The starting design is a nanobody modelled against an HTH TetR-type domain-containing protein from Actinomycetota. It sits across a helical face of the target and reaches an adjoining loop.

Target sequence: MYVRTKPSPSGGGGSPSPRRSTQAERRARTRNALLESAARGLSRYGYSNLVLEQVAREAGYTRGALYHQFKDKQELALAALQWVLDTWEQEVGRQVEQESDPVAALLTLARAHTVFCRRDIARVAMALRLEFSGQDHPIAHEVEKGYQALTDTCAGFVEAGREAGSIPDGPAARDVALAYVGAVEGTSIALAGHVAQDAALVAAAAAGALGLDPCVTHPSHAAAPKETHS

Starting nanobody: EVQLVESGGGVVQPGGSLRLSCAASGFTVNDSFMSWVRQAPGKGPEWVSWIFGNLNSTFYADSVKGRFTISRDNSKNTLYLQMNSLRPEDTALYYCATDWRIFGEFRSSSQGTLVTVSS

Predicted starting complex, target first:
Amino acid sequence: MYVRTKPSPSGGGGSPSPRRSTQAERRARTRNALLESAARGLSRYGYSNLVLEQVAREAGYTRGALYHQFKDKQELALAALQWVLDTWEQEVGRQVEQESDPVAALLTLARAHTVFCRRDIARVAMALRLEFSGQDHPIAHEVEKGYQALTDTCAGFVEAGREAGSIPDGPAARDVALAYVGAVEGTSIALAGHVAQDAALVAAAAAGALGLDPCVTHPSHAAAPKETHS
Amino acid sequence: EVQLVESGGGVVQPGGSLRLSCAASGFTVNDSFMSWVRQAPGKGPEWVSWIFGNLNSTFYADSVKGRFTISRDNSKNTLYLQMNSLRPEDTALYYCATDWRIFGEFRSSSQGTLVTVSS
């Protein structure tokens, strides 16, 4: 993902006319606005109740502009899913990427995901998963690929934490990762934006799923002293 | 500008070994998430291994665990994949990437190096 940034002008003066947007830049702006609107609609109403005319109107565009970009509701929904996953990568994945320790990575993911879940676009993957569960459908396949990729990544962190001695031995790392993802998603849905300590509580649930003490959380650069008792 | 150049591919018999290299420029491999990805003929890309953070936390796909080792050499700014006990199903185009993504396609991929495992 990249963000186009305009050069900062150093000052005023006899400047030329402002540069006009290219057709490609206008199409990208329209596409992103429609995808964000679709993500809100999918999060709020689900796939079956999504109304494409409403998506276009809420984005500030016509029905014709929407159909110029997307053939049908399925294409729009798949593109909105990818748009939300890309947004999640920028807002959550980037923070996780900067952690140097597997436990810190998993706890940062839990906290950052909870913050992401405060947004009205955050429930697309869950809504589509629930609606298409058990179906042989392109949407179901794409949603499940996303959950599998997340689980595999988290299992890798569990394995790394066990090798480092920071996550206890126990069930298969993939089973722990499934429980961790379930705990983070379920508690984030319940708590995000509803309690003042939402992210901290979700991180505590995540720590529990990992076999860690839920009351002792370790941000990337902080740890509480631990007594050793048997 | 970030550039990644892979080398070390070739033809090898089952049970053989190869070491792939990924020379990086425009950033420091020690400070970055880096991964090896492979794409078998007619298949989608598959993460093989990644190395994460300053502590060298690593991940391996189940299909290669115990046989492949990811590592890096900061003095040469180079990422490595040591591949042992190679099998015909390991045949693929192998490339390295710096774009950490859980979902979707990599955006900073390179051309890759071909590994063929056959009798």

Numbering runs sequentially along each chain, not by an antibody scheme. The binder's Trp100, Ile102 and Phe103 lie against the helices, with Trp50, Phe52 and Phe59 near target Gly156 and Phe157. Binder Arg101 and Lys65 form salt bridges with target Asp86 and Glu159, respectively. All structures here are computed, and each verdict on binding is a prediction from a modelled interface, not a measurement.

Trial 1 makes two swaps in the starting design, Trp50Val and Leu55Asp. The resulting complex is predicted to be looser. Binder Trp50 rests on target Gly156 and Phe157, and Leu55 on target Asp101, but the variant has no reliable pose to compare. Valine may be too short to cover the surface that glycine leaves open, and the new aspartate may repel Asp101. Either could be responsible.

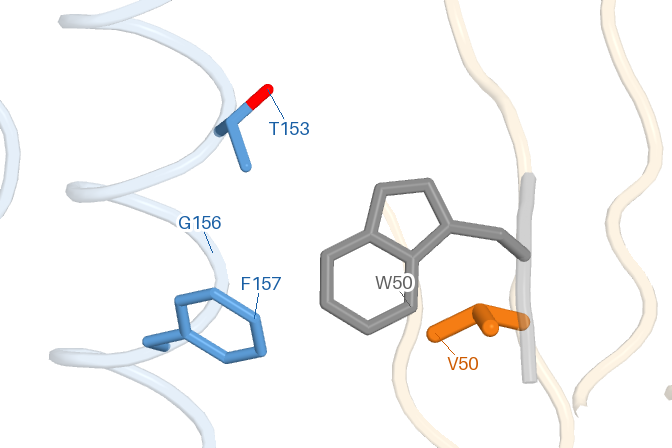
Trp50Val near target Thr153, Gly156 and Phe157, with the old side chain gray, the new one orange and target residues blue. The close-ups each come from a single predicted structure, whose polar contacts are dashed; a bond that most other predictions lack is treated as absent in the text.

Trial 2 is Phe52Leu. In predicted binding, it is a step backward from the current lead, still the starting design. The binder's ring lies among target Val96, Glu97, Glu99, Ala105 and Phe157, and the leucine variant cannot be placed with confidence. Leucine is also nonpolar, so shape or reach probably matters here beyond hydrophobicity.

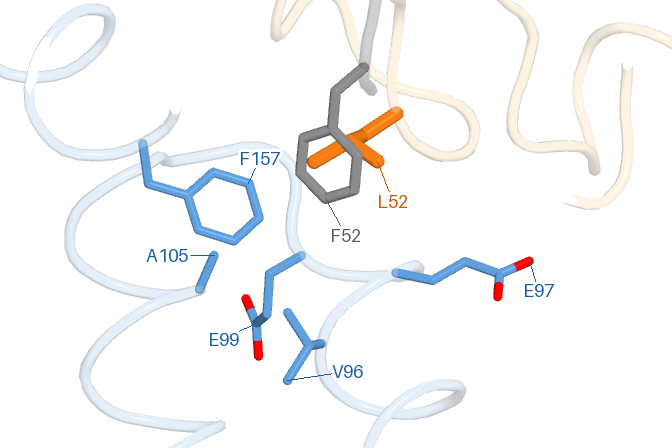
Phe52Leu with target Val96, Glu97, Glu99, Ala105 and Phe157.

Trial 3 tests Ser57Arg. Following this swap, the nanobody is expected to bind less tightly. Binder Ser57 only grazes target Ser100, Pro102 and Ala160, and the variant's placement is uncertain. A long, charged side chain may be hard to accommodate beside the nonpolar proline and alanine.

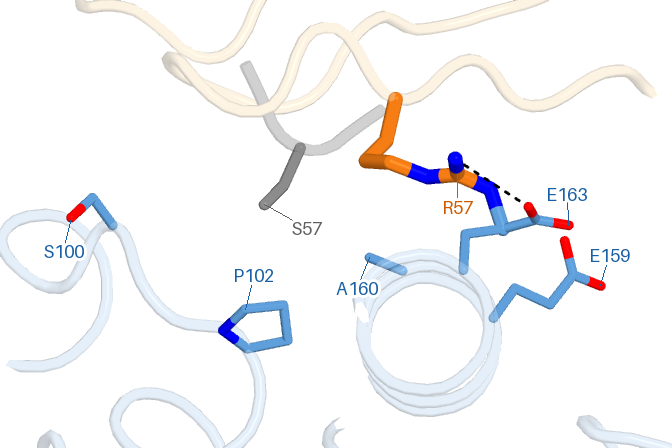
Ser57Arg with target Ser100, Pro102, Glu159, Ala160 and Glu163.

In trial 4, Arg101Gln is introduced into the current lead, and predicted binding weakens. Binder Arg101 pairs with target Asp86 and leans on Glu89. Glutamine is polar but neutral, so it cannot keep a salt bridge. Losing the charge beside two acidic residues is a plausible cause, though there is no dependable model of the new contacts.

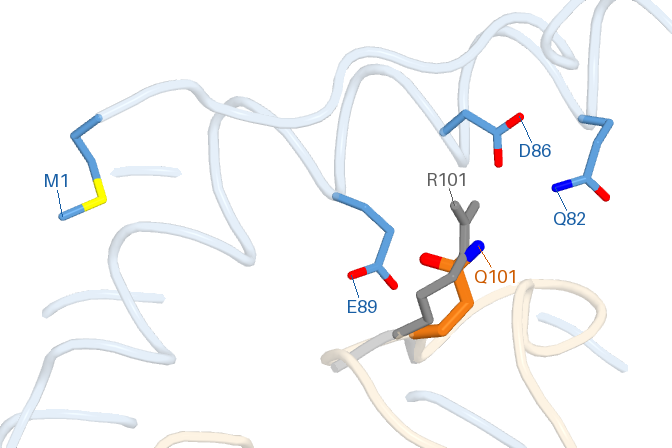
Arg101Gln with target Gln82, Asp86 and Glu89.

Trial 5 is Trp100Ser. The complex bearing it is predicted to be looser than with the current lead. Binder Trp100 spans target Gly93, Val96, Glu97, Thr153 and Phe157, whereas the serine variant settles into no convincing arrangement. A small polar side chain probably leaves most of this broad patch uncovered.

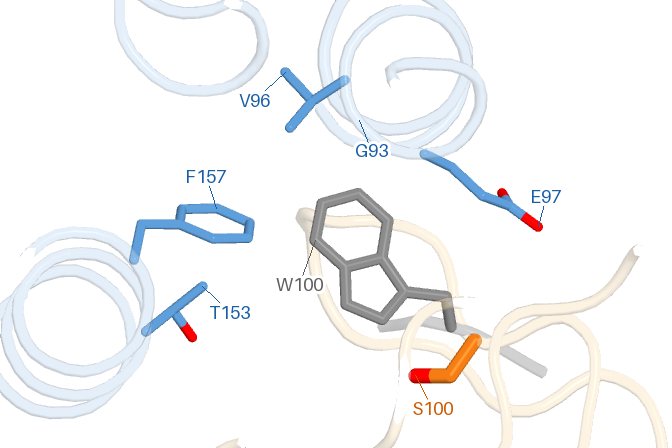
Trp100Ser laid onto the earlier design's pose, with target Gly93, Val96, Glu97, Thr153 and Phe157.

Trial 6 tests Phe103Met. For computed binding, this is a setback. Binder Phe103 nestles against target Leu85, Trp88, Glu89, Gly146 and Leu150, while its backbone hydrogen bonds to Glu89. Where methionine would sit is unresolved, but a flexible chain may be a poor substitute for a flat, rigid ring in this largely hydrophobic pocket.

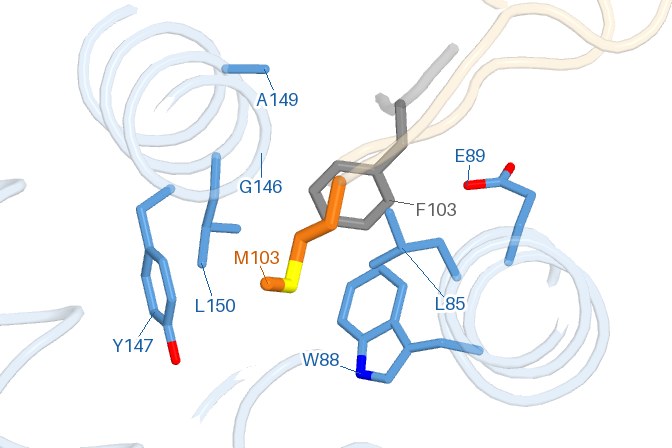
Phe103Met with target Leu85, Trp88, Glu89, Gly146 and Leu150.

Trial 7 combines Ser57Trp and Trp100Lys. With both swaps, the nanobody is expected to hold the target less tightly. No trustworthy pose emerges. Lysine puts a charge where binder Trp100 covers target Val96 and Phe157, and tryptophan adds considerable bulk where Ser57 skims target Pro102 and Ala160. Trial 5 makes the loss of Trp100 a reasonable suspect, but crowding at position 57 could also contribute.

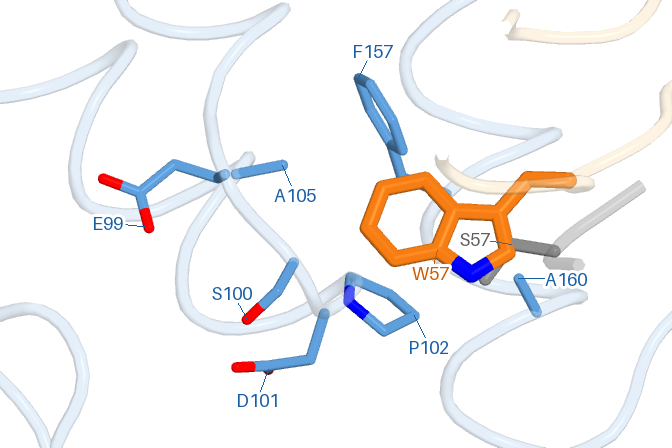
Ser57Trp with target Ser100, Asp101, Pro102, Phe157 and Ala160.

In trial 8, Ile102Thr goes into the current lead, and modelled binding is weakened. Binder Ile102 fits against target Trp88, Ala149, Leu150 and Thr153, with a backbone hydrogen bond to Glu89. Threonine keeps the branching but is smaller and carries a hydroxyl, which likely suits these mostly nonpolar neighbours less well. Its own contacts cannot be assigned reliably.

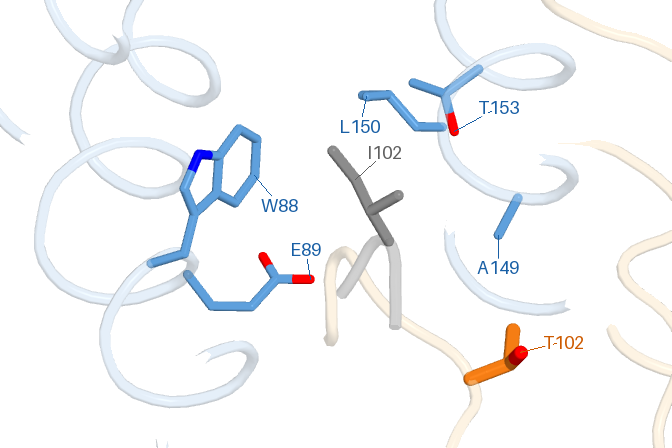
Ile102Thr laid onto the earlier design's pose, with target Trp88, Glu89, Ala149, Leu150 and Thr153.

Trial 9 is Gly53Arg. The complex with this swap is predicted to be tighter than with the current lead. Binder Gly53 hardly reaches target Glu99 and Ser100, whereas arginine lies along target Gln98 and Ser100 and hydrogen bonds to the backbone of Glu97. The pose shifts: binder Phe52 trades target Ala105 for Pro102, Ser57 settles on target Ala160, and Ile102 leaves target Ala149. The gain plausibly comes from a long hydrogen bond donor reaching the polar end of the helix. Arg53 is carried forward.

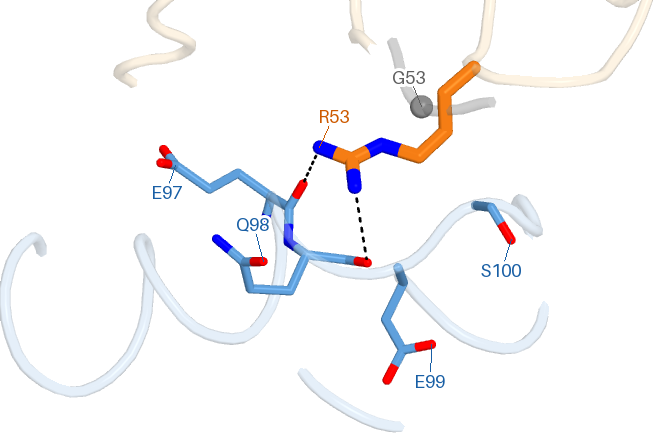
Gly53Arg with target Glu97, Gln98, Glu99 and Ser100.

Trial 10 pairs Trp50Ile with Phe59Leu. In terms of predicted binding, the pair falls behind the current lead. Binder Trp50 covers target Gly156 and Phe157, and Phe59 meets target Gly156 and Glu159. The variant yields no credible pose. Flat rings may cover a helix surface at glycine better than branched chains do, which agrees with trial 1, although neither trial isolates position 50.

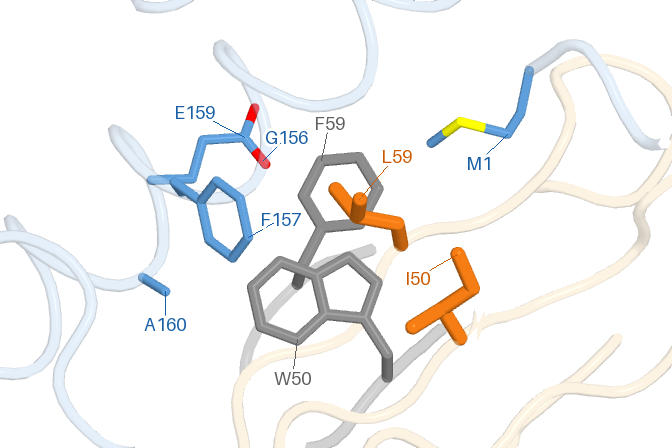
Phe59Leu and Trp50Ile with target Gly156, Phe157, Glu159 and Ala160.

Trial 11 combines Phe52Met and Trp100Phe. Following these swaps, the nanobody is predicted to bind far more tightly. In the current lead, binder Phe52 touches target Ser100, Pro102 and Phe157. Methionine keeps these and adds target Glu99 and Asp101. Binder Phe100 retains the tryptophan's contacts with target Glu97, Thr153 and Phe157 and picks up Val96. As the pose shifts, binder Arg53 moves its hydrogen bond from the target's Glu97 backbone to Gln98, and Ser57 moves from target Ala160 to Pro102.

Unbranched methionine may follow the loop in a way that phenylalanine and leucine cannot, while a smaller ring at position 100 may seat more snugly. The credit cannot be divided, and both swaps are carried forward.

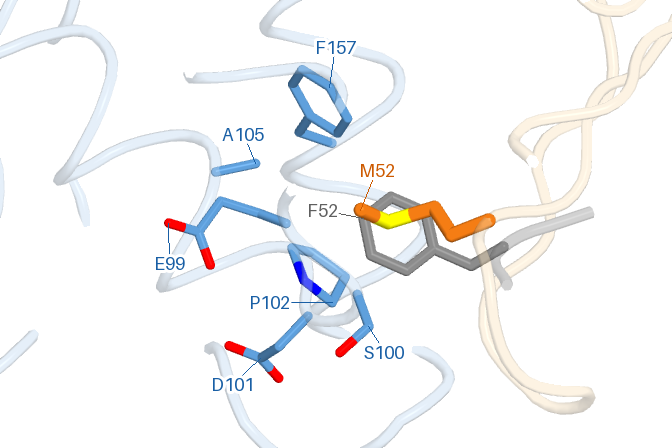
Phe52Met with target Glu99, Ser100, Asp101, Pro102 and Phe157.

In trial 12, Ile102Leu is introduced, and computed binding weakens. Leucine keeps the contacts with target Trp88, Leu150 and Thr153 and the backbone hydrogen bond to Glu89, but rests against Glu89 instead of Ala149. The pose shifts, binder Arg53 loses its bond to target Gln98, and Phe103 leaves target Leu150. Binder Arg107 also comes near the like-charged target Arg94. Moving a single branch point seems enough to disturb the wider fit.

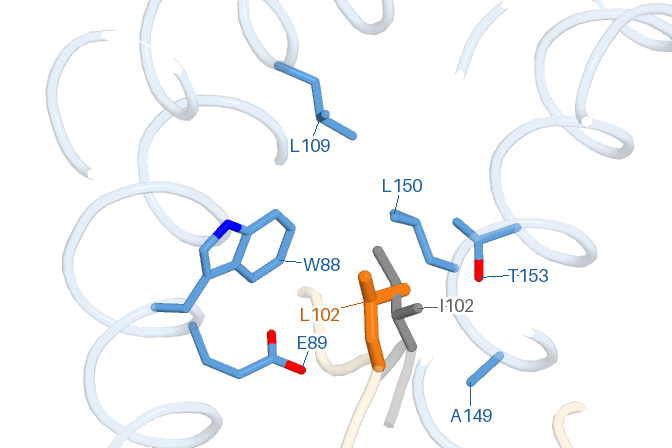
Ile102Leu with target Trp88, Glu89, Ala149, Leu150 and Thr153.

Trial 13 makes Met52Phe and Phe100Leu together. The complex is predicted to be looser than with the current lead. In a shifted pose, binder position 52 loses target Glu99. Binder Leu100 still meets target Val96, Glu97 and Phe157 and gains a backbone hydrogen bond to Glu97, but no longer reaches Thr153. The lost packing may outweigh the new bond, though neither swap can be blamed alone.

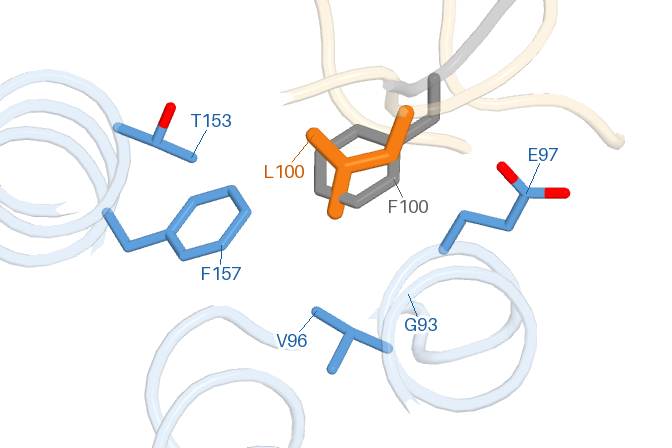
Phe100Leu with target Gly93, Val96, Glu97, Thr153 and Phe157.

Trial 14 is Ser57Val. In predicted binding, it improves on the current lead. Serine and valine both touch target Pro102, but a compact nonpolar side chain probably matches the proline ring better, without the bulk of arginine or tryptophan. A shift in pose may also contribute. Binder Leu55 now meets target Ser100, and Arg53 gains a backbone hydrogen bond to that serine while giving up its packing there and its earlier hydrogen bond to target Gln98. Val57 is carried forward.

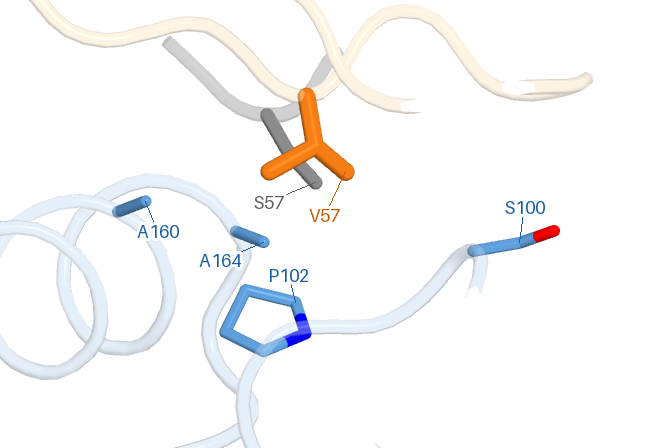
Ser57Val with target Ser100, Pro102, Ala160 and Ala164.

Trial 15 tests Phe103Leu. After this swap, the nanobody is expected to bind far less tightly. Leucine holds on to target Leu85, Trp88 and Leu150 and keeps the backbone hydrogen bond to Glu89, but loses the ring's packing against Glu89 and Gly146. Elsewhere, binder Ile102 gains target Val96, Trp50 loses target Ala160, and Arg53 loses hydrogen bonds with the target's Gln98 backbone and Ser100. Together with the methionine result, this suggests that the pocket needs the full aromatic ring.

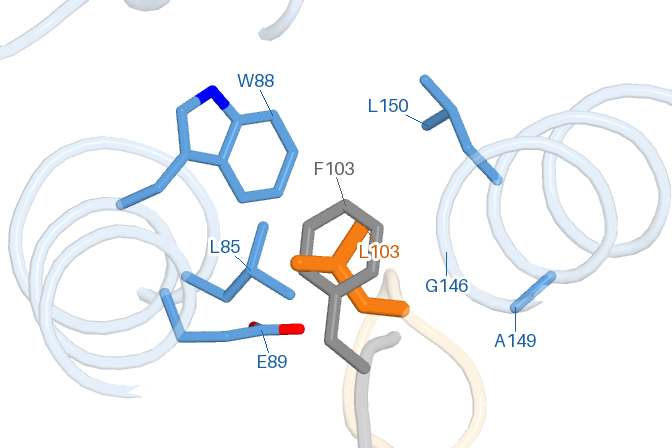
Phe103Leu with target Leu85, Trp88, Glu89, Gly146 and Leu150.

The best-ranked variant carries Phe52Met, Gly53Arg, Ser57Val and Trp100Phe. It is predicted to bind far better than the starting design, and its interface is modelled with confidence.

Final nanobody: EVQLVESGGGVVQPGGSLRLSCAASGFTVNDSFMSWVRQAPGKGPEWVSWIMRNLNVTFYADSVKGRFTISRDNSKNTLYLQMNSLRPEDTALYYCATDFRIFGEFRSSSQGTLVTVSS

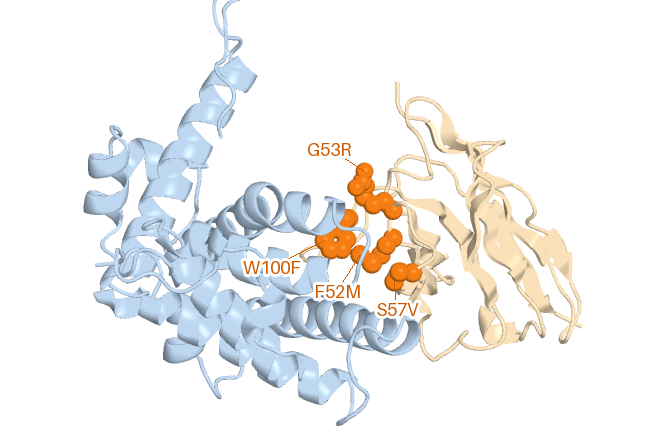
The whole final complex, with the target pale blue, the binder pale orange and side chains that differ from the start as orange spheres.

Against this target, the predictions favor a closely fitted hydrophobic core on the helices. Binder Phe103 and Ile102 lie against target Trp88 and Leu150, with their backbones bonded to Glu89, and an aromatic ring at binder position 100 spans target Val96, Thr153 and Phe157. Phenylalanine ranks best there when paired with Met52 along the target's loop. Around that loop, the predictions prefer a long hydrogen bond donor, arginine, at binder position 53 and a small nonpolar valine at 57. They also favor keeping binder Arg101 opposite target Asp86 and, on the evidence of paired swaps only, the rings of Trp50 and Phe59 over target Gly156. They disfavor small polar side chains at binder positions 100 and 102, arginine at 57, loss of the charge at 101, and even conservative-looking replacements such as leucine at 52, 102 or 103 and methionine at 103.